The target was a bacterial avidin family protein, with this sequence: MSENVNHSIAGSWLGKYGYQDDSDGSTFEAVFLESRGYIEGSILDDCSLGEAFVTGTFVYPNISFTKKYRKPGLEPVEYRGQMSEDGQSLLGVWTIKAERPGLLDNRGTWTAFRDGTENAFPIKTLRKELLAQAGS

The starting binder was a nanobody, with this one: QVQLVESGGGLVQAGGSLRLSCVVSGSISDDVIMGWYRQAPGKQRELVAAIRAGIFRRYVDSVKGRFTISKDNAKKTVYLQMNSLKPEDTADYFCNLKDADDPDNQVWGQGTQVTVSS

Here is the predicted structure of the unmutated complex.
Amino acid sequence: MSENVNHSIAGSWLGKYGYQDDSDGSTFEAVFLESRGYIEGSILDDCSLGEAFVTGTFVYPNISFTKKYRKPGLEPVEYRGQMSEDGQSLLGVWTIKAERPGLLDNRGTWTAFRDGTENAFPIKTLRKELLAQAGS
Amino acid sequence: QVQLVESGGGLVQAGGSLRLSCVVSGSISDDVIMGWYRQAPGKQRELVAAIRAGIFRRYVDSVKGRFTISKDNAKKTVYLQMNSLKPEDTADYFCNLKDADDPDNQVWGQGTQVTVSS
């Protein structure tokens, strides 16, 4: 089995979303948990929208999930996309469905890459050790 | 103190296009809702379009497919691209900024007139 091929969606991802020109978007960090074709997890946007919950499905290469922000008053965002053959990237579209009469759905694009693609190691443990050293 | 300065209004024939700009000066919170409102003579001010964090965009039904709201964070500017203009779009257009966590904390621009002829 090649070390470069990982078709499980589980783990940490770094991504971005936006409209076609990316001027109106944000980067984000995602953590997915996967079991029997279902996914759940969290996304933290690098903007004022903040944290969101994720629920959905992943059956290689197809991913589909609902992103629901913790902040009130925001519509759920529907993400759909595909994993690359090398298992290192995701590419897709997002949609916000209108919840009120007279509003149109919005849509754009998103991409993500595995966090820590060089090595698979417990990043949380490493960060904890580095923070402890800096505090001393 | 936040100030909003609109520009881009004017006289245009039906079917034409205009782009309104709203430049934000001063310090703003991280989570704001910016929008365009309009008011025709004898009518109440109505929401035209609003934007939050770039991707949450809303439009009144009468302008969907014709108007697009967008922002340029580097220039601290919000735009309203108005295409396929109709005489019914004639109004004063006002930029608005609200704190998403405290919507009563809002600021208005002084407005820019859009007149769409015949």
């Amino acid at each position: 089995m090649s070390e470069n091929v990982n078709h499980s969606i589980a783990g940490s991802w770094l991504g971005k979303y936006g409209y076609q020109d990316d001027s109106d978007g944000s980067t984000f960090e995602a953590v997915f948990l996967e079991s029997r074709g279902y996914i759940e997890g969290s996304i933290l946007d690098d903007c004022s929208l903040g944290e969101a919950f994720v629920t959905g499905t992943f059956v290689y290469p197809n991913i589909s999930f609902t992103k629901k922000y913790r902040k009130p008053g925001l519509e759920p965002v529907e993400y759909r996309g595909q994993m690359s053959e090398d298992g290192q990237s995701l590419l897709g579209v997002w949609t916000i469905k209108a919840e009120r009469p007279g509003l149109l759905d919005n849509r754009g694009t998103w991409t993500a890459f595995r966090d820590g693609t060089e090595n698979a190691f417990p990043i949380k443990t490493l960060r904890k050790e580095l923070l402890a050293q800096a505090g001393s | 103190q936040v100030q909003l300065v609109e520009s881009g209004g004017g006289l245009v024939q039906a079917g034409g296009s205009l782009r309104l700009s709203c430049v934000v000066s001063g310090s703003i919170s991280d989570d704001v809702i910016m929008g365009w409102y309009r008011q025709a003579p004898g009518k109440q001010r109505e929401l035209v379009a609003a934007i939050r964090a770039g991707i949450f965009r809303r439009y009144v039904d009468s302008v969907k497919g014709r108007f697009t709201i967008s922002k340029d964070n580097a220039k601290k500017t919000v735009y309203l691209q108005m295409n396929s203009l109709k005489p019914e779009d004639t109004a004063d257009y006002f930029c608005n900024l609200k704190d998403a966590d405290d919507p009563d904390n809002q600021v208005w621009g002084q407005g820019t007139q859009v007149t769409v002829s015949s």

Every structure and outcome here reflects a computed view of the interface, and none came from the bench. Residues are numbered sequentially along each chain, without an antibody numbering scheme.

The site combined aromatic and aliphatic side chains on the target's strands with loops bearing leucines and charged residues. The nanobody met it mainly through CDR2. Binder Ile55 lay against target Tyr17, Tyr19 and Trp94, and binder Phe56 sat among target Leu49, Tyr69, Leu74, Val77 and Ile96. Binder Asp31, Arg57 and Arg58 formed salt bridges with target Lys71, Asp24 and Glu75, respectively. Each round edited the best design so far, which we will call the parent sequence.

In the first round, with Asp30→Leu in CDR1 and Arg52→Tyr and Ile55→Trp in CDR2, the nanobody was predicted to bind worse. Asp30 had made a backbone hydrogen bond to target Ser48, and Arg52 had rested against target Leu74. Tryptophan may have been too bulky for the aromatic cluster around Ile55, but the variant could not be placed reliably, and no edit could be blamed alone. The starting design stayed.

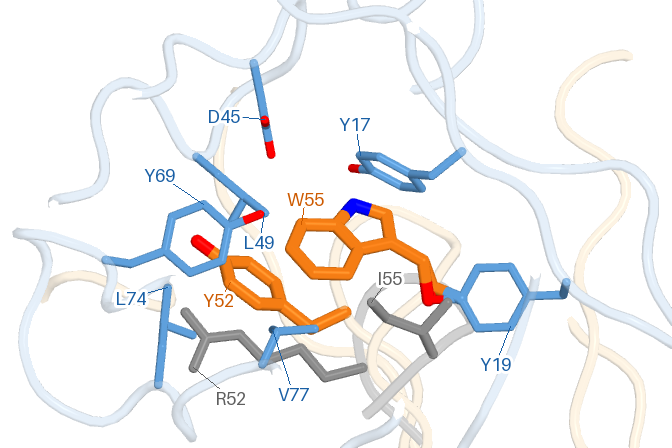
Ile55→Trp and Arg52→Tyr, with old side chains in gray, new ones in orange, and target residues, including Tyr17, Tyr19 and Leu74, in blue. Each close-up shows one of several predicted models, with close polar atoms joined by dashes; the discussion ignores those that don't recur across predictions.

For round two's Asp31→Arg, Arg52→Pro and Ala53→Ile, the prediction was weakened binding, and the edits were dropped. Asp31 had paired with target Lys71, so arginine would turn an attraction into a likely repulsion. Proline could have distorted CDR2, and isoleucine could have crowded target Leu49, which the small alanine had touched. With no dependable structure, these remained inferences.

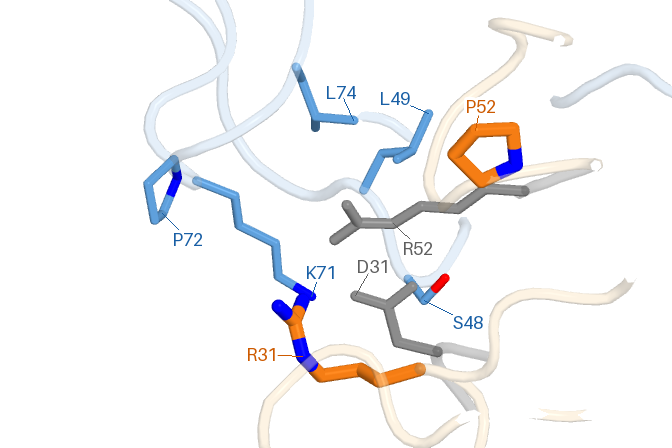
Asp31→Arg and Arg52→Pro laid onto the earlier pose, with target Ser48, Lys71 and Leu74.

Relative to the parent sequence, round three's Ser29→Pro, Ile55→Pro and Phe56→Tyr greatly strengthened the predicted association. Position 29, in CDR1, made no lasting contact before or after. Pro55 kept target Tyr17 and Trp94 and the backbone hydrogen bond to Tyr19, while trading its packing against Tyr19 for Ile96. Tyr56 kept most of phenylalanine's neighbours, lost target Val77, and reached target Glu75, hydrogen bonding to its backbone. Elsewhere, binder Tyr59 gained a backbone hydrogen bond with target Leu104, while CDR1 loosened from target Ser48.

Proline plausibly stiffened the loop while offering a nonpolar ring to the aromatics, and tyrosine's hydroxyl may have anchored an already well-placed ring. Their shares of the gain could not be separated. All three edits were carried forward.

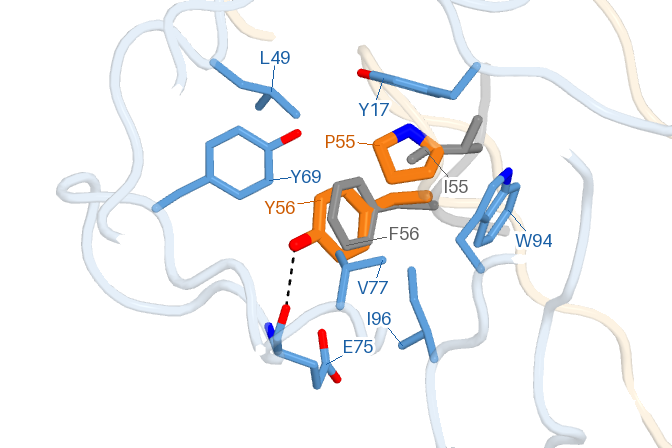
Phe56→Tyr and Ile55→Pro, with target Tyr17, Tyr69, Glu75, Trp94 and Ile96.

In round four, Pro55→Ser, Tyr56→Phe and Arg58→Leu made predicted binding much weaker and were discarded. No clear binding arrangement emerged. Serine lacked proline's ring, phenylalanine lacked the hydroxyl that reached target Glu75, and leucine could not replace Arg58's salt bridge to that glutamate. Phenylalanine had fitted in the starting design, so its return alone seemed unlikely to explain the lost arrangement.

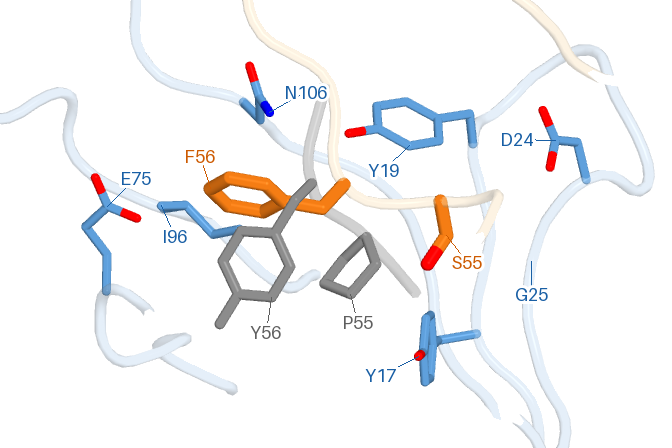
Tyr56→Phe and Pro55→Ser superimposed on the earlier pose, with target Tyr17, Tyr19, Glu75 and Ile96.

Round five's Ile28→Thr, Arg52→Phe and Gln106→Ser were flagged by the prediction as probably far looser, with no trustworthy placement, and the parent sequence stood. Neither Ile28 in CDR1 nor Gln106 in CDR3 had held a steady contact. That cast suspicion on position 52: although arginine sat near the like charge of target Lys71, its flexible stem may have suited target Leu74 better than a rigid ring. Indirect effects of the other edits remained possible.

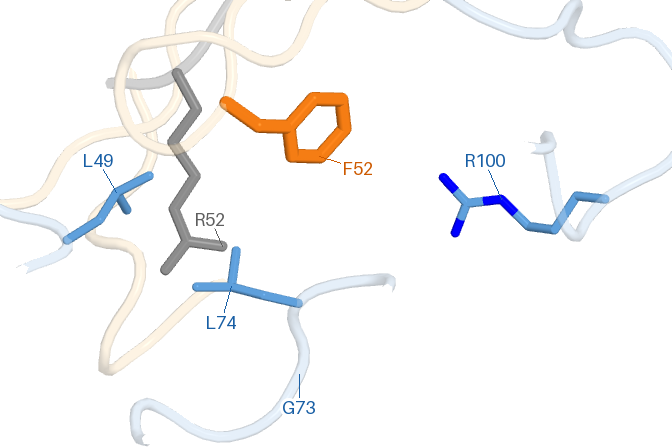
Arg52→Phe laid onto the earlier pose, with target Leu49, Leu74 and Arg100.

In models of the complex, round six's variant, with Met34→Val, Asn105→Ile and Gln106→Glu, bound more favorably than the parent sequence. Position 34 lay in CDR1 and the others in CDR3. None touched the target consistently before or after, so the contacts did not explain the gain. All three edits were kept.

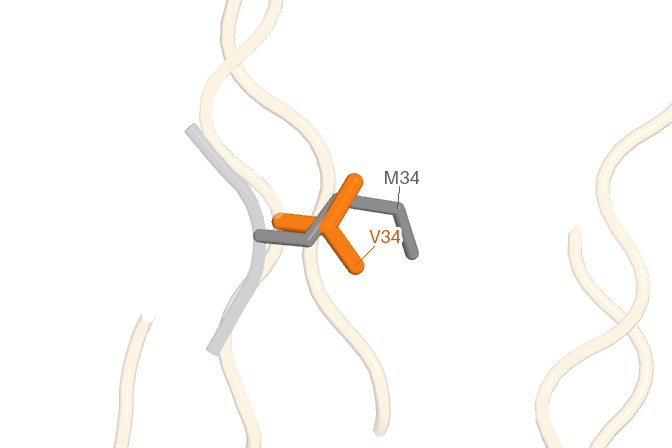
Met34→Val, with no target residue near enough to be drawn.

With Asp31→Phe, Arg52→Ser and Tyr59→Phe in round seven, the nanobody was expected to bind far worse, and the edits were set aside. Asp31 had touched target Ser48 and paired with Lys71, Arg52 had leaned on target Leu74, and Tyr59 on target Leu104. The new geometry was uncertain, but removing the negative charge at 31 and shortening the side chain at 52 were both plausible costs.

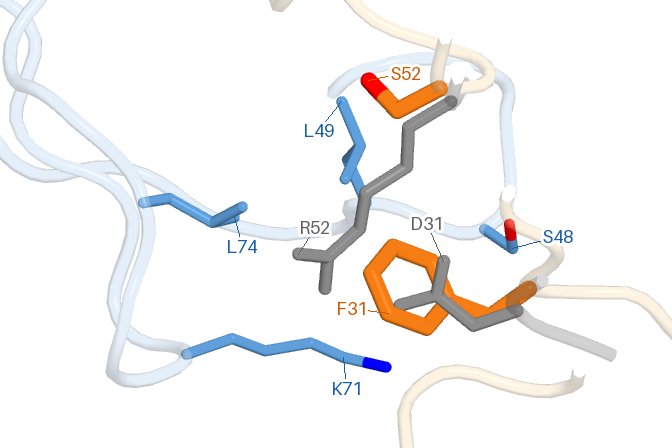
Asp31→Phe and Arg52→Ser, with target Ser48, Leu49, Lys71 and Leu74.

For Asp30→Asn, Asp31→Thr and Tyr56→Asn in round eight, the computed verdict was greatly weakened binding, with no settled position on the target. Asp30 had only grazed target Ser48, so the other edits looked more costly. Threonine could not form a salt bridge with target Lys71, and asparagine was probably too small and polar for the space among target Leu49, Tyr69, Leu74 and Ile96. Nothing was carried forward.

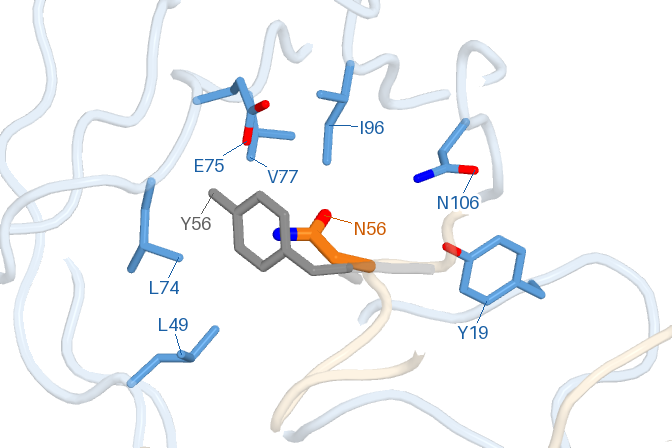
Tyr56→Asn overlaid on the earlier pose, with target Leu49, Leu74, Glu75 and Ile96.

Relative to the parent sequence, round nine's Pro55→Tyr, Tyr56→Asn and Asp101→Glu sharply weakened the predicted association and were rejected. Asp101, in CDR3, had been forming a salt bridge with target Lys71, and glutamate at least preserved the charge. The complex was unresolved, but the likelier trouble lay in CDR2, where a large ring replaced the compact proline beside target Trp94 and position 56 again lost its aromatic surface.

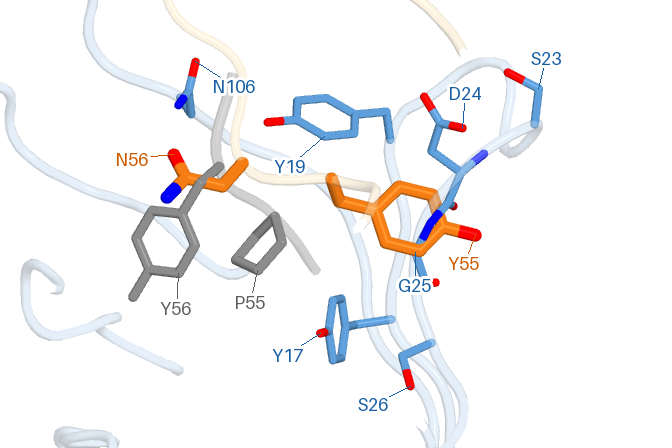
Tyr56→Asn and Pro55→Tyr laid onto the earlier pose, with target Tyr17, Tyr19 and Asp24.

In round ten, Tyr56→His, Arg57→Gly and Asp101→Phe made modelled binding far weaker, leaving no credible fit and the parent sequence unchanged. Arg57 had lain against target Tyr19, paired with Asp24 and made a backbone hydrogen bond to target Asn106. Glycine removed that side chain and may have slackened the loop. Histidine offered a smaller, more polar ring at 56, and phenylalanine gave target Lys71 no charge to pair with.

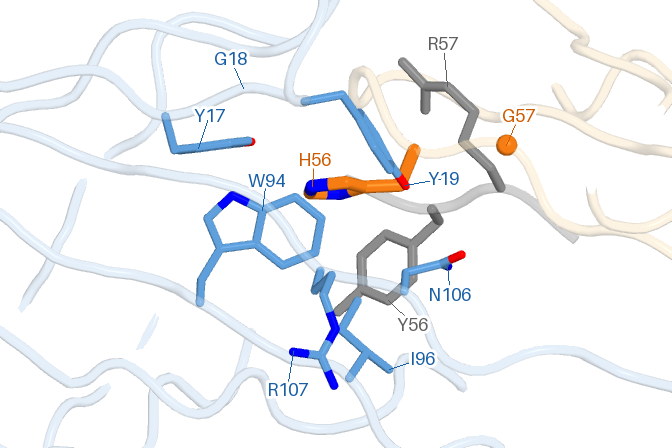
Tyr56→His and Arg57→Gly superimposed on the earlier pose, with target Tyr19, Trp94, Ile96 and Asn106.

Round eleven's Asp30→Phe, Arg52→Tyr and Arg57→Tyr came out of the prediction as probably much looser and were not kept. Aromatic rings replaced residues that had met target Ser48, Leu74 and Asp24, and where they would sit was unclear. Tyrosine at 57 might still have covered target Tyr19, but it could not supply the positive charge that complemented Asp24.

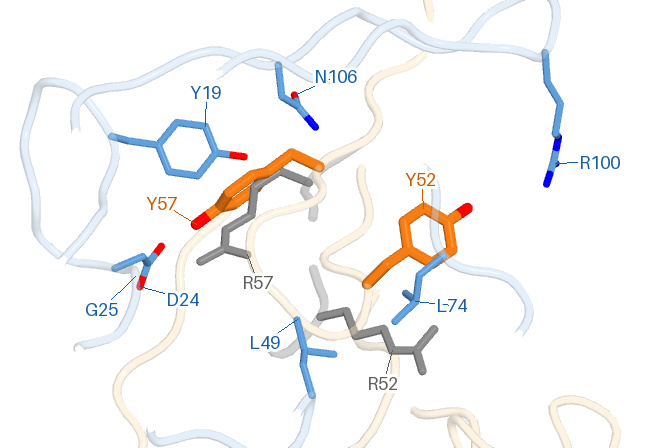
Arg57→Tyr and Arg52→Tyr overlaid on the earlier pose, with target Tyr19, Asp24 and Leu74.

When modelled with the target, round twelve's variant, carrying Tyr56→Arg, Arg57→Phe and Arg58→Phe, bound far less favorably and found no convincing orientation. The edits inverted this stretch's chemistry, putting a charge where tyrosine had faced mostly nonpolar neighbours, and nonpolar rings where arginines had paired with target Asp24 and Glu75. Any of those mismatches could have contributed. The parent sequence remained.

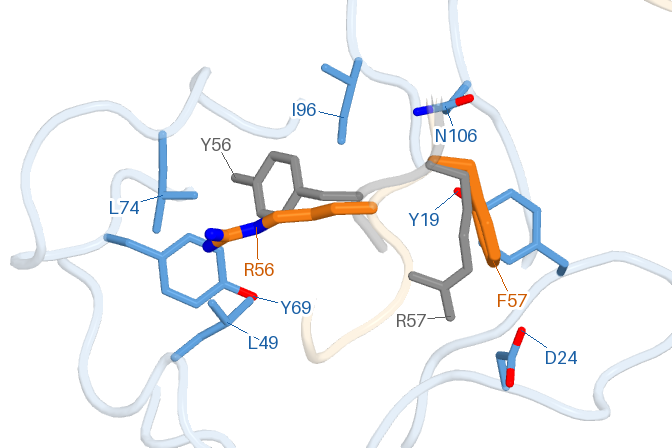
Tyr56→Arg and Arg57→Phe laid onto the earlier pose, with target Asp24, Leu49, Tyr69 and Leu74.

With Asp101→Tyr alone in round thirteen, the nanobody was predicted to bind worse. The salt bridge to target Lys71 gave way to glancing contact with Lys71 and Pro72. Because this edit stood alone, the loss could be assigned to it, and it suggested that a matching charge was worth more here than a larger surface. Aspartate was retained.

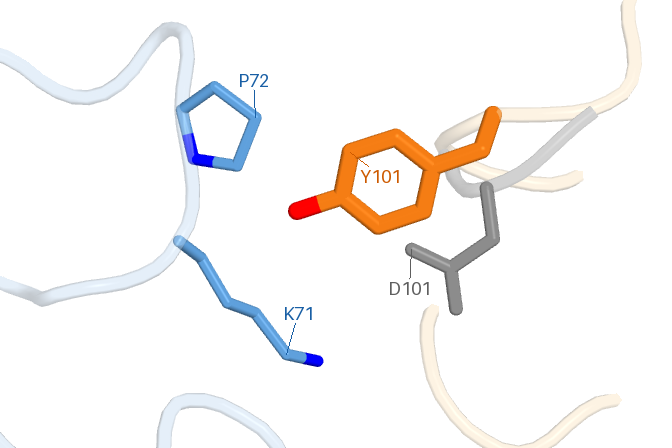
Asp101→Tyr, with target Lys71 and Pro72.

For round fourteen's Ile51→Lys, Tyr56→Met and Arg57→Ser, all in CDR2, the prediction was much weakened binding. Ile51 had only brushed target Asp24, whereas Tyr56 and Arg57 had been closely engaged. The nanobody now sat differently, with none of the edited residues in sustained contact. Losing the aromatic ring and the salt bridge to Asp24 together may have unseated the loop. These edits were dropped.

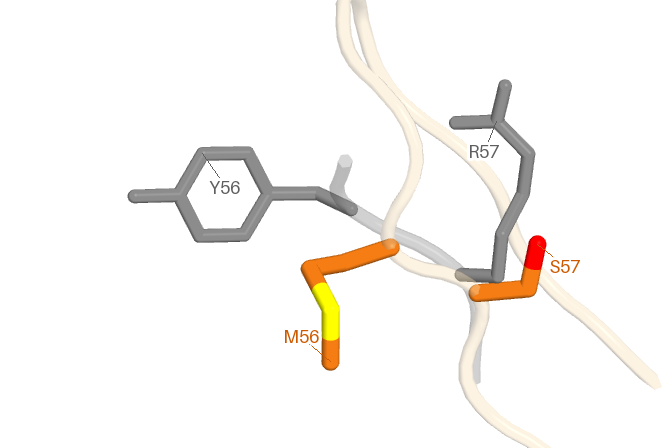
Tyr56→Met and Arg57→Ser, with the old binder laid onto the new pose and no target residue close enough to draw.

Relative to the parent sequence, round fifteen's Tyr59→Met strengthened the predicted association. In that parent, this CDR2 tyrosine had simply rested against target Leu104. Methionine kept the packing, and the backbone-to-backbone hydrogen bond with Leu104, seen earlier in round three, was present again. A flexible, nonpolar side chain may have fitted around the leucine more easily than a flat ring. The edit was carried forward.

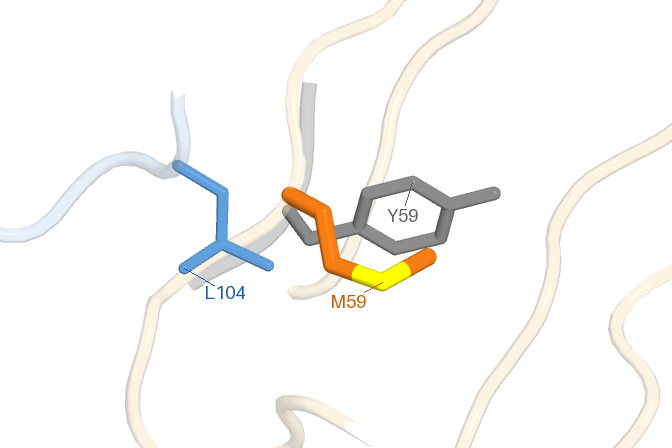
Tyr59→Met, with target Leu104.

In round sixteen, Met59→Phe made predicted binding weaker, so methionine stayed. Phenylalanine preserved both the packing and the backbone hydrogen bond with target Leu104, and binder Ala53 even gained contact with target Cys47. The contacts therefore did not account for the loss, although both aromatic residues had now trailed methionine, consistent with a preference for flexibility.

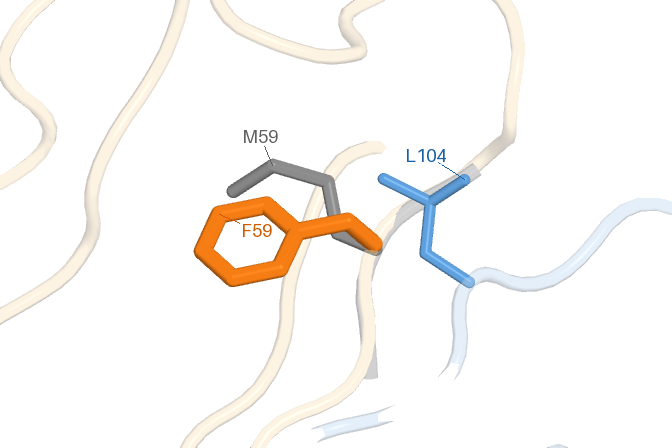
Met59→Phe, with target Leu104.

The best design overall was thus the one from round fifteen. It carried Ser29→Pro, Met34→Val, Ile55→Pro, Phe56→Tyr, Tyr59→Met, Asn105→Ile and Gln106→Glu, and was predicted to bind far better than the start, through a confidently modelled interface.

Its sequence was: QVQLVESGGGLVQAGGSLRLSCVVSGSIPDDVIVGWYRQAPGKQRELVAAIRAGPYRRMVDSVKGRFTISKDNAKKTVYLQMNSLKPEDTADYFCNLKDADDPDIEVWGQGTQVTVSS

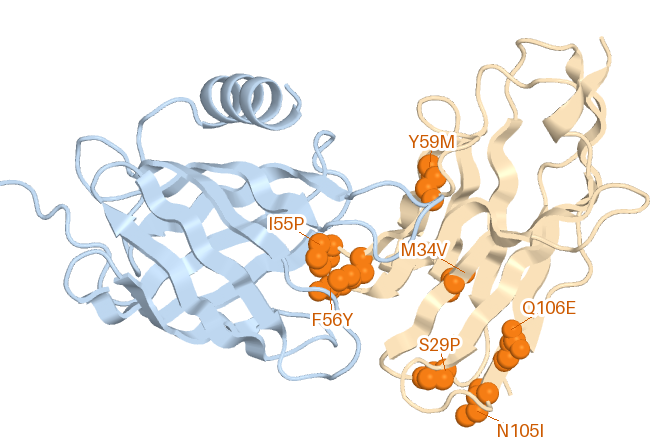
The whole final complex, with the target in pale blue, the binder in pale orange, and side chains that differ from the start as orange spheres.

So what did this target want? The predictions favored an interface carried by CDR2: compact, nonpolar Pro55 against target Tyr17, Trp94 and Ile96, together with Tyr56, whose ring met nonpolar neighbours while its hydroxyl reached the backbone of target Glu75. They favored keeping Arg57 opposite target Asp24, Arg58 near a target glutamate (Glu99 in the final model), Arg52 against target Leu74 and Asp31 beside target Lys71, though these positions were only edited in groups. The cleanest evidence supported a negative charge at binder 101 for Lys71, and flexible methionine at 59 for target Leu104, which the binder's framework residues Asp61 and Lys64 also touched. The predictions argued against aromatic rings at 59 or 101, and against combinations that put bulk at 55, removed the tyrosine at 56, or stripped away the charges that paired with the target's loops.